Biochemist: The target is a nitrite transporter from Stenotrophomonas, possibly just one domain of it: MNIDLEKYLDVVWVSGGRQFPELDCYGVVNEVRRDLGLDPWDEYPGATRADLAELAEEAALQHAGSDLVEGAVAFCYQGSVVTHVAVLVEVEGRMCALECNDGRNVTVLPVARFECRFNRVEYYA

The starting nanobody, numbered sequentially along its chain, is: QLQLVESGGGLVQAGGSMRLSCAASRNIEYDRLGWHRQAPGKQRELVAKILLDVTRYADSVKGRFTISRDNTKNTVYLQMNSLKVEDTAVYYCAAYDVDYPGTYWGQGTQVTVSS

A model of the two together, with the target as the first chain:
Amino acid sequence: MNIDLEKYLDVVWVSGGRQFPELDCYGVVNEVRRDLGLDPWDEYPGATRADLAELAEEAALQHAGSDLVEGAVAFCYQGSVVTHVAVLVEVEGRMCALECNDGRNVTVLPVARFECRFNRVEYYA
Amino acid sequence: QLQLVESGGGLVQAGGSMRLSCAASRNIEYDRLGWHRQAPGKQRELVAKILLDVTRYADSVKGRFTISRDNTKNTVYLQMNSLKVEDTAVYYCAAYDVDYPGTYWGQGTQVTVSS
Repeated sequence: MNIDLEKYLDVVWVSGGRQFPELDCYGVVNEVRRDLGLDPWDEYPGATRADLAELAEEAALQHAGSDLVEGAVAFCYQGSVVTHVAVLVEVEGRMCALECNDGRNVTVLPVARFECRFNRVEYYA
Repeated sequence: QLQLVESGGGLVQAGGSMRLSCAASRNIEYDRLGWHRQAPGKQRELVAKILLDVTRYADSVKGRFTISRDNTKNTVYLQMNSLKVEDTAVYYCAAYDVDYPGTYWGQGTQVTVSS
């Protein structure tokens, strides 16, 4: 595992959160990418879940589509609308999605199980 | 639906040890799991939690209690050492189900520590 998962047990979900330990689904993505030593994405200050469709469109202009690699960002669709984001981390040789949700905070789930919750998931790096 | 059943509680003398078990109705490898307790007249409080192999403990139990998991038996454990009278409570197993949003609770097991 290339990140300190223990750190992420302290995360508390906050709408629009960008400062550890108060992060939302997008804020946790950049926190993980920084911990992996990857270039962070734009912070999109003030953006919340309601803005994810615009975020996804802007991300497609700024970032390339990606295979399932550590640090890749998942845009998660219900129908034609992006409703959630997560970041990929490798756990014991298995690629997992690390996500942060209201009331549950951080969870980690293998990509195959994670993808079952959505109509489609697209990955960018 | 995820079902959780606690066992292992009972009466124990102060300074003693006890292990609680929580059997889950399915594989729990990726669920965030925890033990909570509720003493008479008090609010339920977190005792320990585990995500994958990462653990956290309430300050009042650090160094005395250990949470662990056996994924082949779908079971989470709480090993309690150096028990104190103030550890007397009903202990609940909890899971934050990764497939179906929500917190799932066992029915609880009583732990009574006598002086």

Structural biologist: Every structure here, and every gain, loss or tie in binding, is computed rather than measured.

Biochemist: Is binding gained or reduced with Y30->F and R32->L in CDR1?

Structural biologist: Gained, by prediction, so this variant becomes the template. F30 loses tyrosine's hydrogen bond to target R94 but rests against that residue, still touching L109 and P110, and binder E29 gains a salt bridge to R94. Binder R32 and D97 both hydrogen-bond to target R104 beforehand; those bonds go, and L32 only grazes it. Removing a positive charge near a target arginine may help, but the mutations aren't separated here.

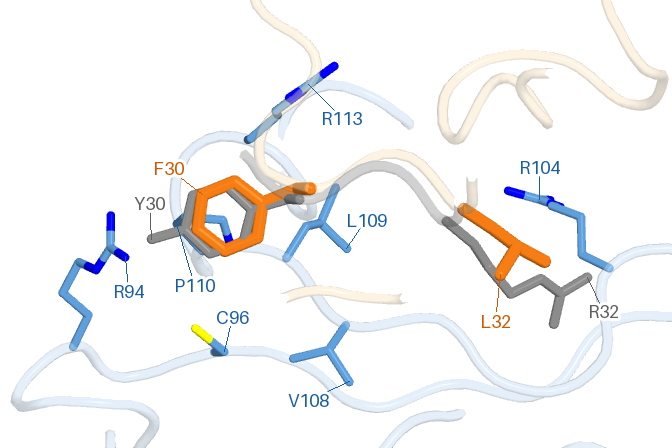
Y30->F and R32->L near target R94, R104, L109 and P110, with old side chains gray, new ones orange and target residues blue. Only one of the repeated predictions is pictured each time, with dashes for its possible hydrogen bonds; the discussion ignores those that don't recur across predictions.

Biochemist: What does T103->D in CDR3 do to affinity?

Structural biologist: Predicted affinity increases, and D103 is kept. The threonine has no lasting target contact, while aspartate just reaches target R104. Opposite charges attract without close packing, which may explain the gain.

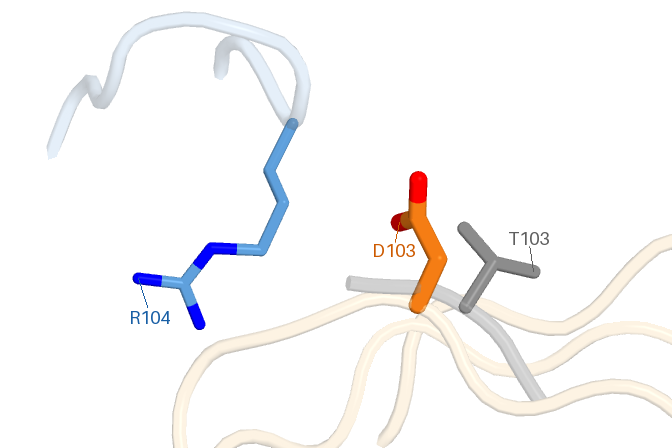
T103->D beside target R104.

Biochemist: Is V98->A in CDR3 tighter or looser than the template?

Structural biologist: Looser, as modelled, so valine stays. Both side chains lie against target L109. Alanine offers less nonpolar surface, which could matter in this template, though the contacts show no clear cause.

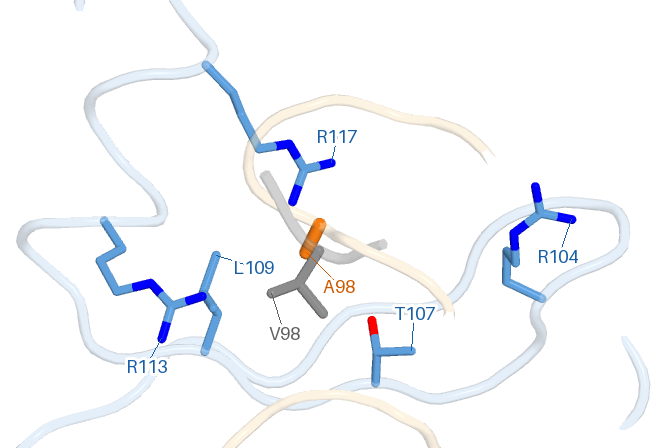
V98->A with target T107, L109, R113 and R117.

Biochemist: How does F30->Y with V98->I rank against the template?

Structural biologist: Far below it in predicted binding. Y30 regains the hydrogen bond to target R94 but loses phenylalanine's contact with C96. I98 still touches target L109 and adds packing and a backbone hydrogen bond with R117. Elsewhere, binder E29 loses its bridge to target R94, and binder L52 leaves target L5. Either mutation could be responsible.

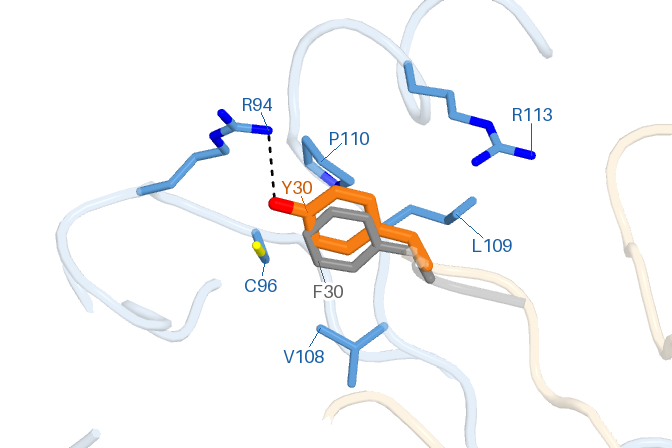
F30->Y among target R94, C96, L109 and P110.

Biochemist: Does L52->Q in CDR2 gain binding or lose it?

Structural biologist: It's predicted to lose it. Leucine sits on a nonpolar patch formed by target L5, V91 and V108, and glutamine no longer reaches V108. A polar amide probably suits that patch poorly, and new contacts elsewhere don't compensate.

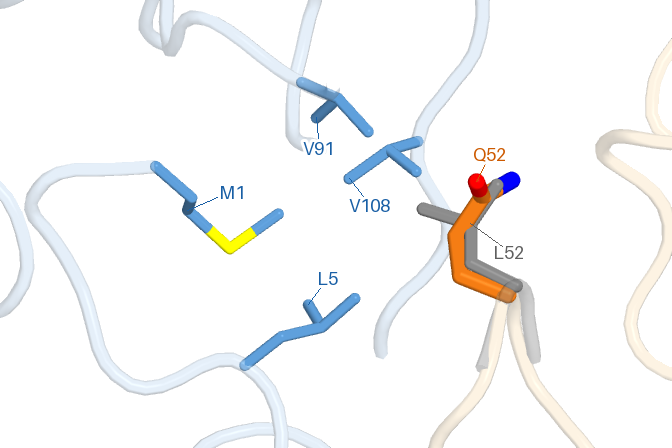
L52->Q against target L5, V91 and V108.

Biochemist: What is the effect of F30->Y alone?

Structural biologist: Nothing discernible in computed affinity, so F30 remains. Tyrosine gains the hydrogen bond to target R94, while the contact with target C96 and binder E29's salt bridge go, perhaps an even trade. That suggests R32->L drives the first gain, and that V98->I, alone or together with tyrosine, causes the large drop in their shared variant.

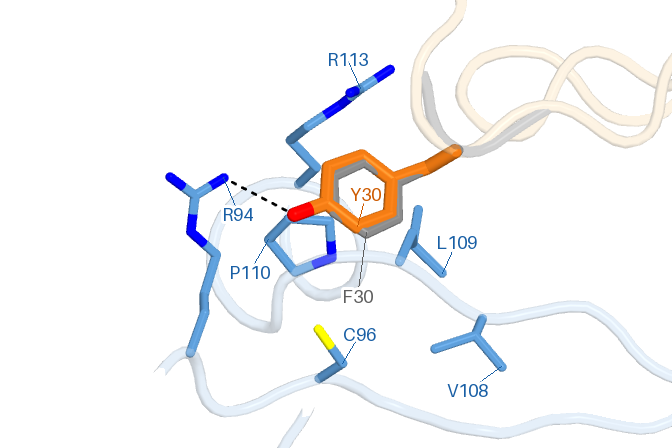
F30->Y beside target R94, C96, L109 and P110.

Biochemist: Do Y96->P and G102->N in CDR3 make a tighter or looser binder?

Structural biologist: A looser one, in the prediction. Proline contacts target R104 as tyrosine does, and N102 brushes it where glycine has no stable contact. Bonds even appear to target R113 and R117, so the contacts don't explain the loss. Both mutations restrict the backbone, which might disturb the loop.

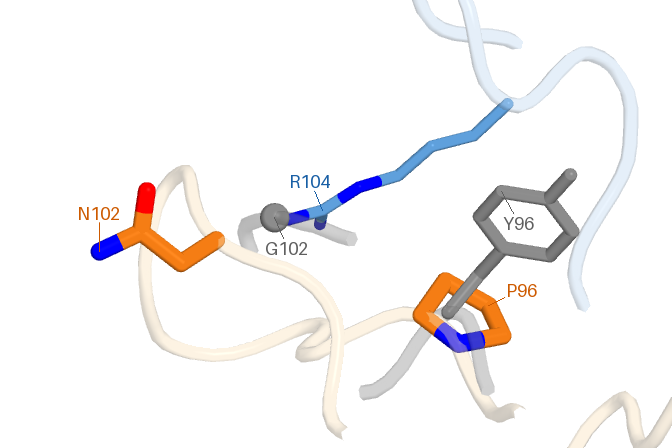
Y96->P and G102->N around target R104.

Biochemist: Where does a variant with F30->Y, V98->M and the CDR2 mutation R56->K rank?

Structural biologist: Its modelled binding falls far below the template's. R56 forms salt bridges with target E6 and D10 and hydrogen-bonds to E6's backbone; lysine keeps only D10 and the packing against L9. M98 merely skims target L109, where valine packs, and Y30 loses it altogether. Binder E29's bridge and binder L52's contact with target L5 also go. With losses so scattered, no single mutation takes the blame.

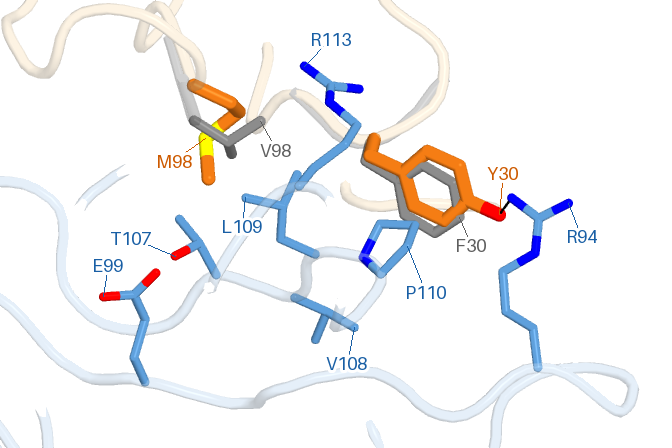
F30->Y and V98->M near target R94, T107, L109 and P110.

Biochemist: Is binding gained or reduced with D99->Q in CDR3?

Structural biologist: Reduced, as computed. Aspartate forms a salt bridge with target R113. Glutamine instead hydrogen-bonds to that residue's backbone and lies against R113 and R117. Between these arginines, a negative charge seems worth more than added neutral contact.

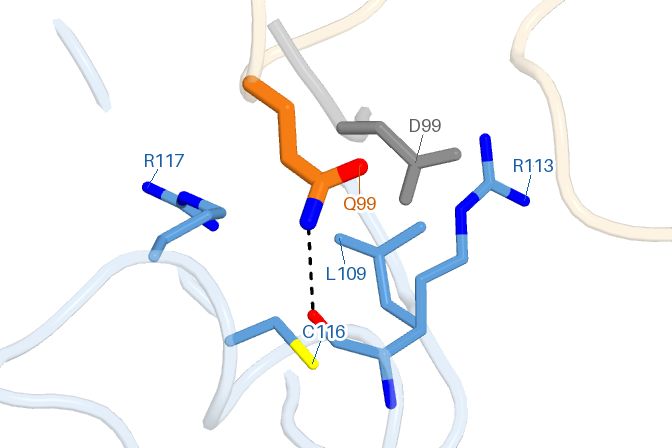
D99->Q with target L109, R113 and R117.

Biochemist: How do R26->D in CDR1 and D97->K in CDR3 affect affinity?

Structural biologist: It's expected to decrease. R26 sits near the like charge of target R113, and D26 removes that pairing without finding a partner. K97 gains a backbone hydrogen bond to target R104 that aspartate lacks, but brings its own positive charge near R113. The repulsion may simply have moved.

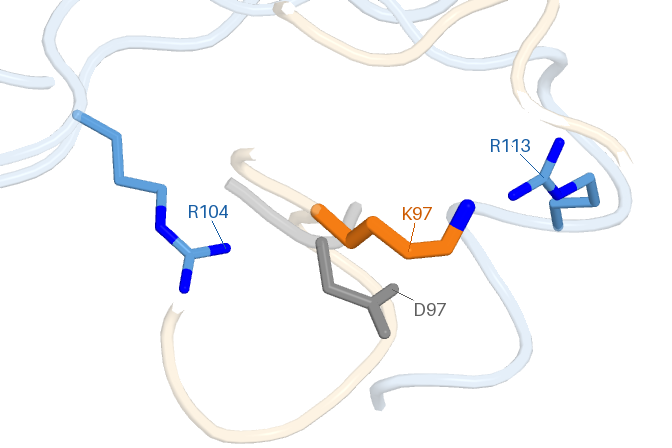
D97->K near target R104 and R113.

Biochemist: Is Y96->D tighter or looser than the template?

Structural biologist: Much looser, by prediction. Aspartate keeps contact with target R104 and adds a salt bridge, so the contacts alone don't account for it. Since the proline variant also loses, I infer that the aromatic ring matters, either covering the arginine or supporting CDR3.

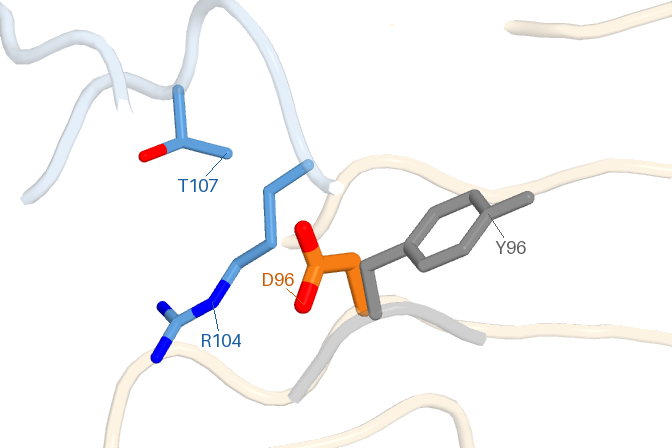
Y96->D beside target R104 and T107.

Biochemist: How should V54->A with R56->K, both in CDR2, be ranked?

Structural biologist: Above the template in predicted binding, and both carry forward. Alanine touches target L5, E6 and L9, just as valine does. Lysine keeps target L9 and D10 but gives up arginine's bonds to E6. Binder R26 also no longer lies near target R113. The smaller residue at 54 might let the loop settle against the target's helix, but its effect isn't isolated.

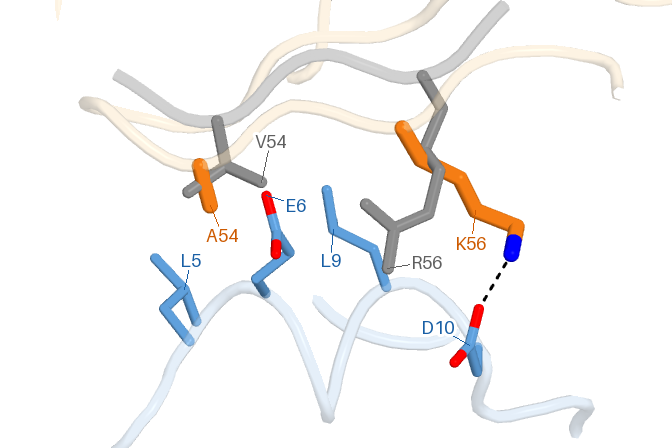
V54->A and R56->K along target L5, E6, L9 and D10.

Biochemist: Do L52->F and K56->E gain or reduce binding?

Structural biologist: They greatly reduce modelled binding. F52 keeps leucine's partners and adds target E92. E56 still touches target L9, but replaces the salt bridge to D10 with two acids close together, and binder F30 loses target L109. Charge repulsion is a plausible cause, though the bulkier ring may contribute.

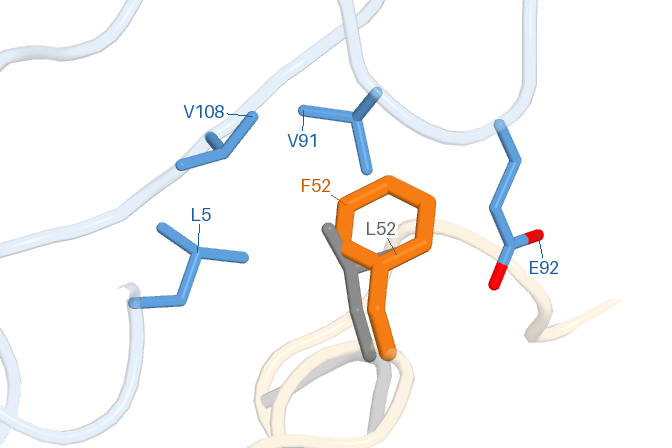
L52->F among target L5, V91, E92 and V108.

Biochemist: What happens to affinity with K56->R, V98->A and D99->E?

Structural biologist: Computed affinity increases, making this the template. R56 recovers the salt bridge and backbone hydrogen bond to target E6. A98 keeps target T107, lets go of L109 and gains a backbone hydrogen bond to R117. E99 preserves the bridge to target R113 and, being longer, also packs against R113 and L109. Alanine loses on its own in the earlier template, so glutamate may be covering surface that valine vacates, but the credit can't be divided.

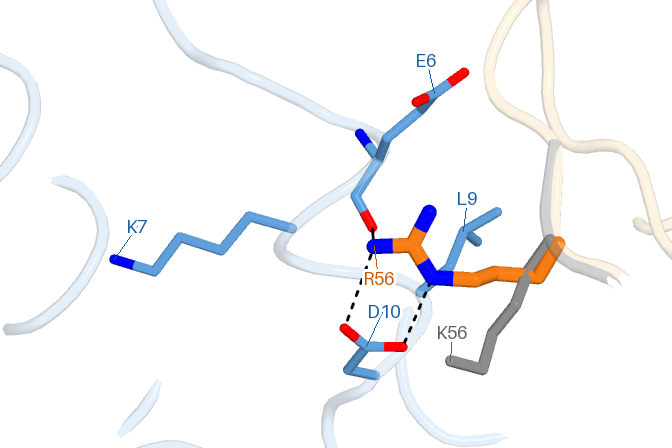
K56->R facing target E6, L9 and D10.

Biochemist: Is a variant with F30->D and R56->N tighter or looser?

Structural biologist: Far looser, as predicted. D30 gains salt bridges to target R94 and R113 but abandons the ring's contacts with C96 and L109. N56 hydrogen-bonds to target D10 and still touches L9, without arginine's bridges to E6 and D10. The new charge pairs apparently can't repay the combined losses.

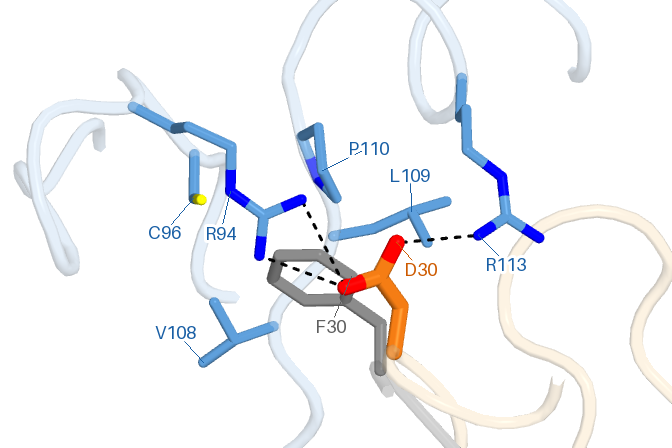
F30->D among target R94, C96, L109, P110 and R113.

Biochemist: And where does F30->K with R56->K rank?

Structural biologist: Far below the template in computed binding. K30 retains packing only with target P110 and puts a positive charge beside R94, while K56 again loses target E6. Lysine at 56 appears in an improved variant, so I suspect position 30, without proof.

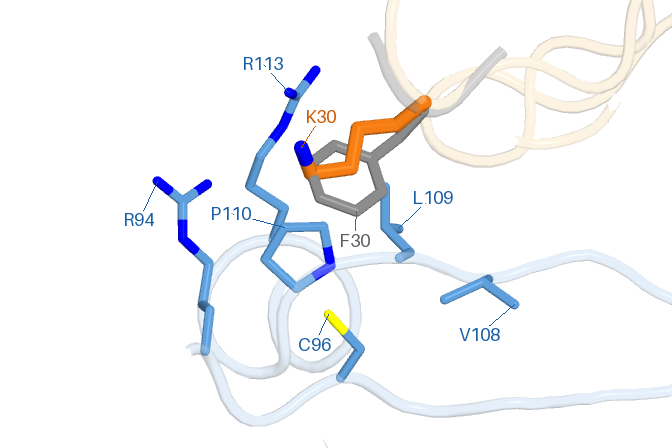
F30->K near target R94, C96, L109 and P110.

Biochemist: Is binding gained or reduced with L51->F in CDR2?

Structural biologist: Sharply reduced, in the prediction. Leucine spans target L5 and L9 on a helix and V106 and T107 on a strand. Phenylalanine picks up V108 but loses L9 and V106, and binder K49 loses its hydrogen bond to target L9's backbone. Both side chains are hydrophobic, so shape probably decides it.

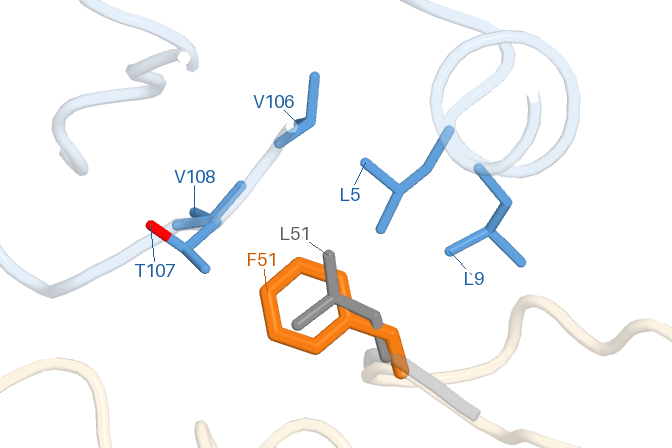
L51->F with target L5, L9, V106, T107 and V108.

Biochemist: What is the effect of L51->G with T55->Y, also in CDR2?

Structural biologist: Predicted affinity decreases greatly. In the template, L51 spans that helix and strand, while T55 only grazes target E6 and L9. The variant can't be placed reliably on the target, so its contacts are unknown. Losing leucine's side chain is a reasonable guess at the cause.

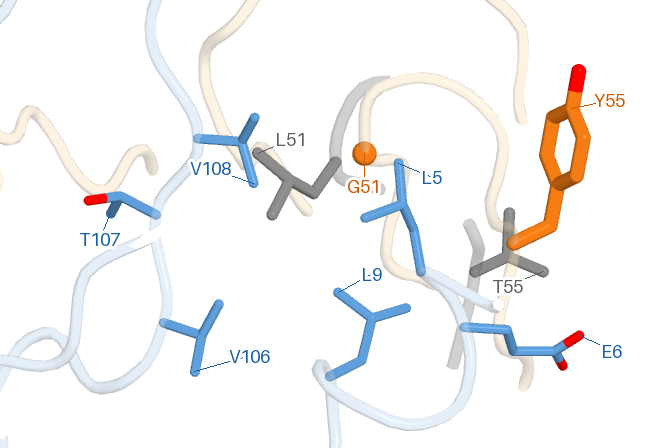
L51->G and T55->Y near target L5, E6, L9, V106 and T107.

Biochemist: Which design comes out best overall?

Structural biologist: The one carrying Y30->F, R32->L, V54->A, V98->A, D99->E and T103->D, with arginine restored at 56. It's predicted to bind far better than the start, with a confidently modelled interface: QLQLVESGGGLVQAGGSMRLSCAASRNIEFDLLGWHRQAPGKQRELVAKILLDATRYADSVKGRFTISRDNTKNTVYLQMNSLKVEDTAVYYCAAYDAEYPGDYWGQGTQVTVSS

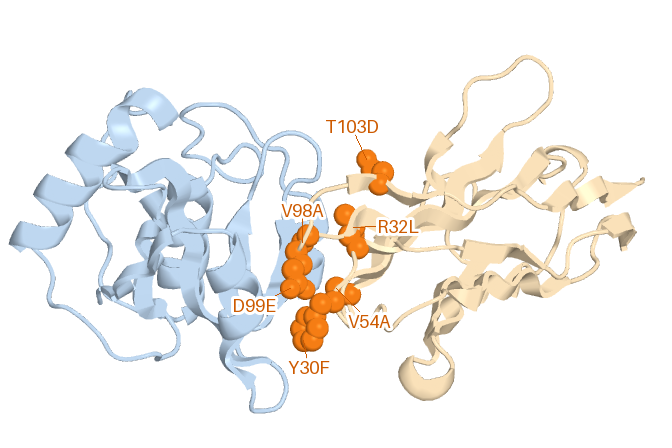
The whole final complex, with the target pale blue, the binder pale orange and side chains that differ from the start as orange spheres.

Biochemist: So what does this target want from a binder?

Structural biologist: The predictions favor well-fitted nonpolar contacts flanked by complementary charges. Binder position 30 prefers an aromatic ring against target L109 and P110, with phenylalanine and tyrosine about equal when swapped alone. Leucines at 51 and 52 suit the patch around target L5, and alanine suffices at 54. Position 56 favors a positive charge facing target D10, with arginine also reaching E6. In CDR3, acids at 99 and 103 pair with target R113 and R104, and Y96 lies against R104. Position 98 depends on its neighbors: alanine loses alone but features in the best design, and both variants with larger residues fare badly.

The predictions disfavor a ring at 51, a polar residue at 52 and a neutral amide at 99. Variants that introduce a like charge beside target D10, R94 or R113 also lose, as do those that trade the binder's ring at 30 or 96 for a salt bridge.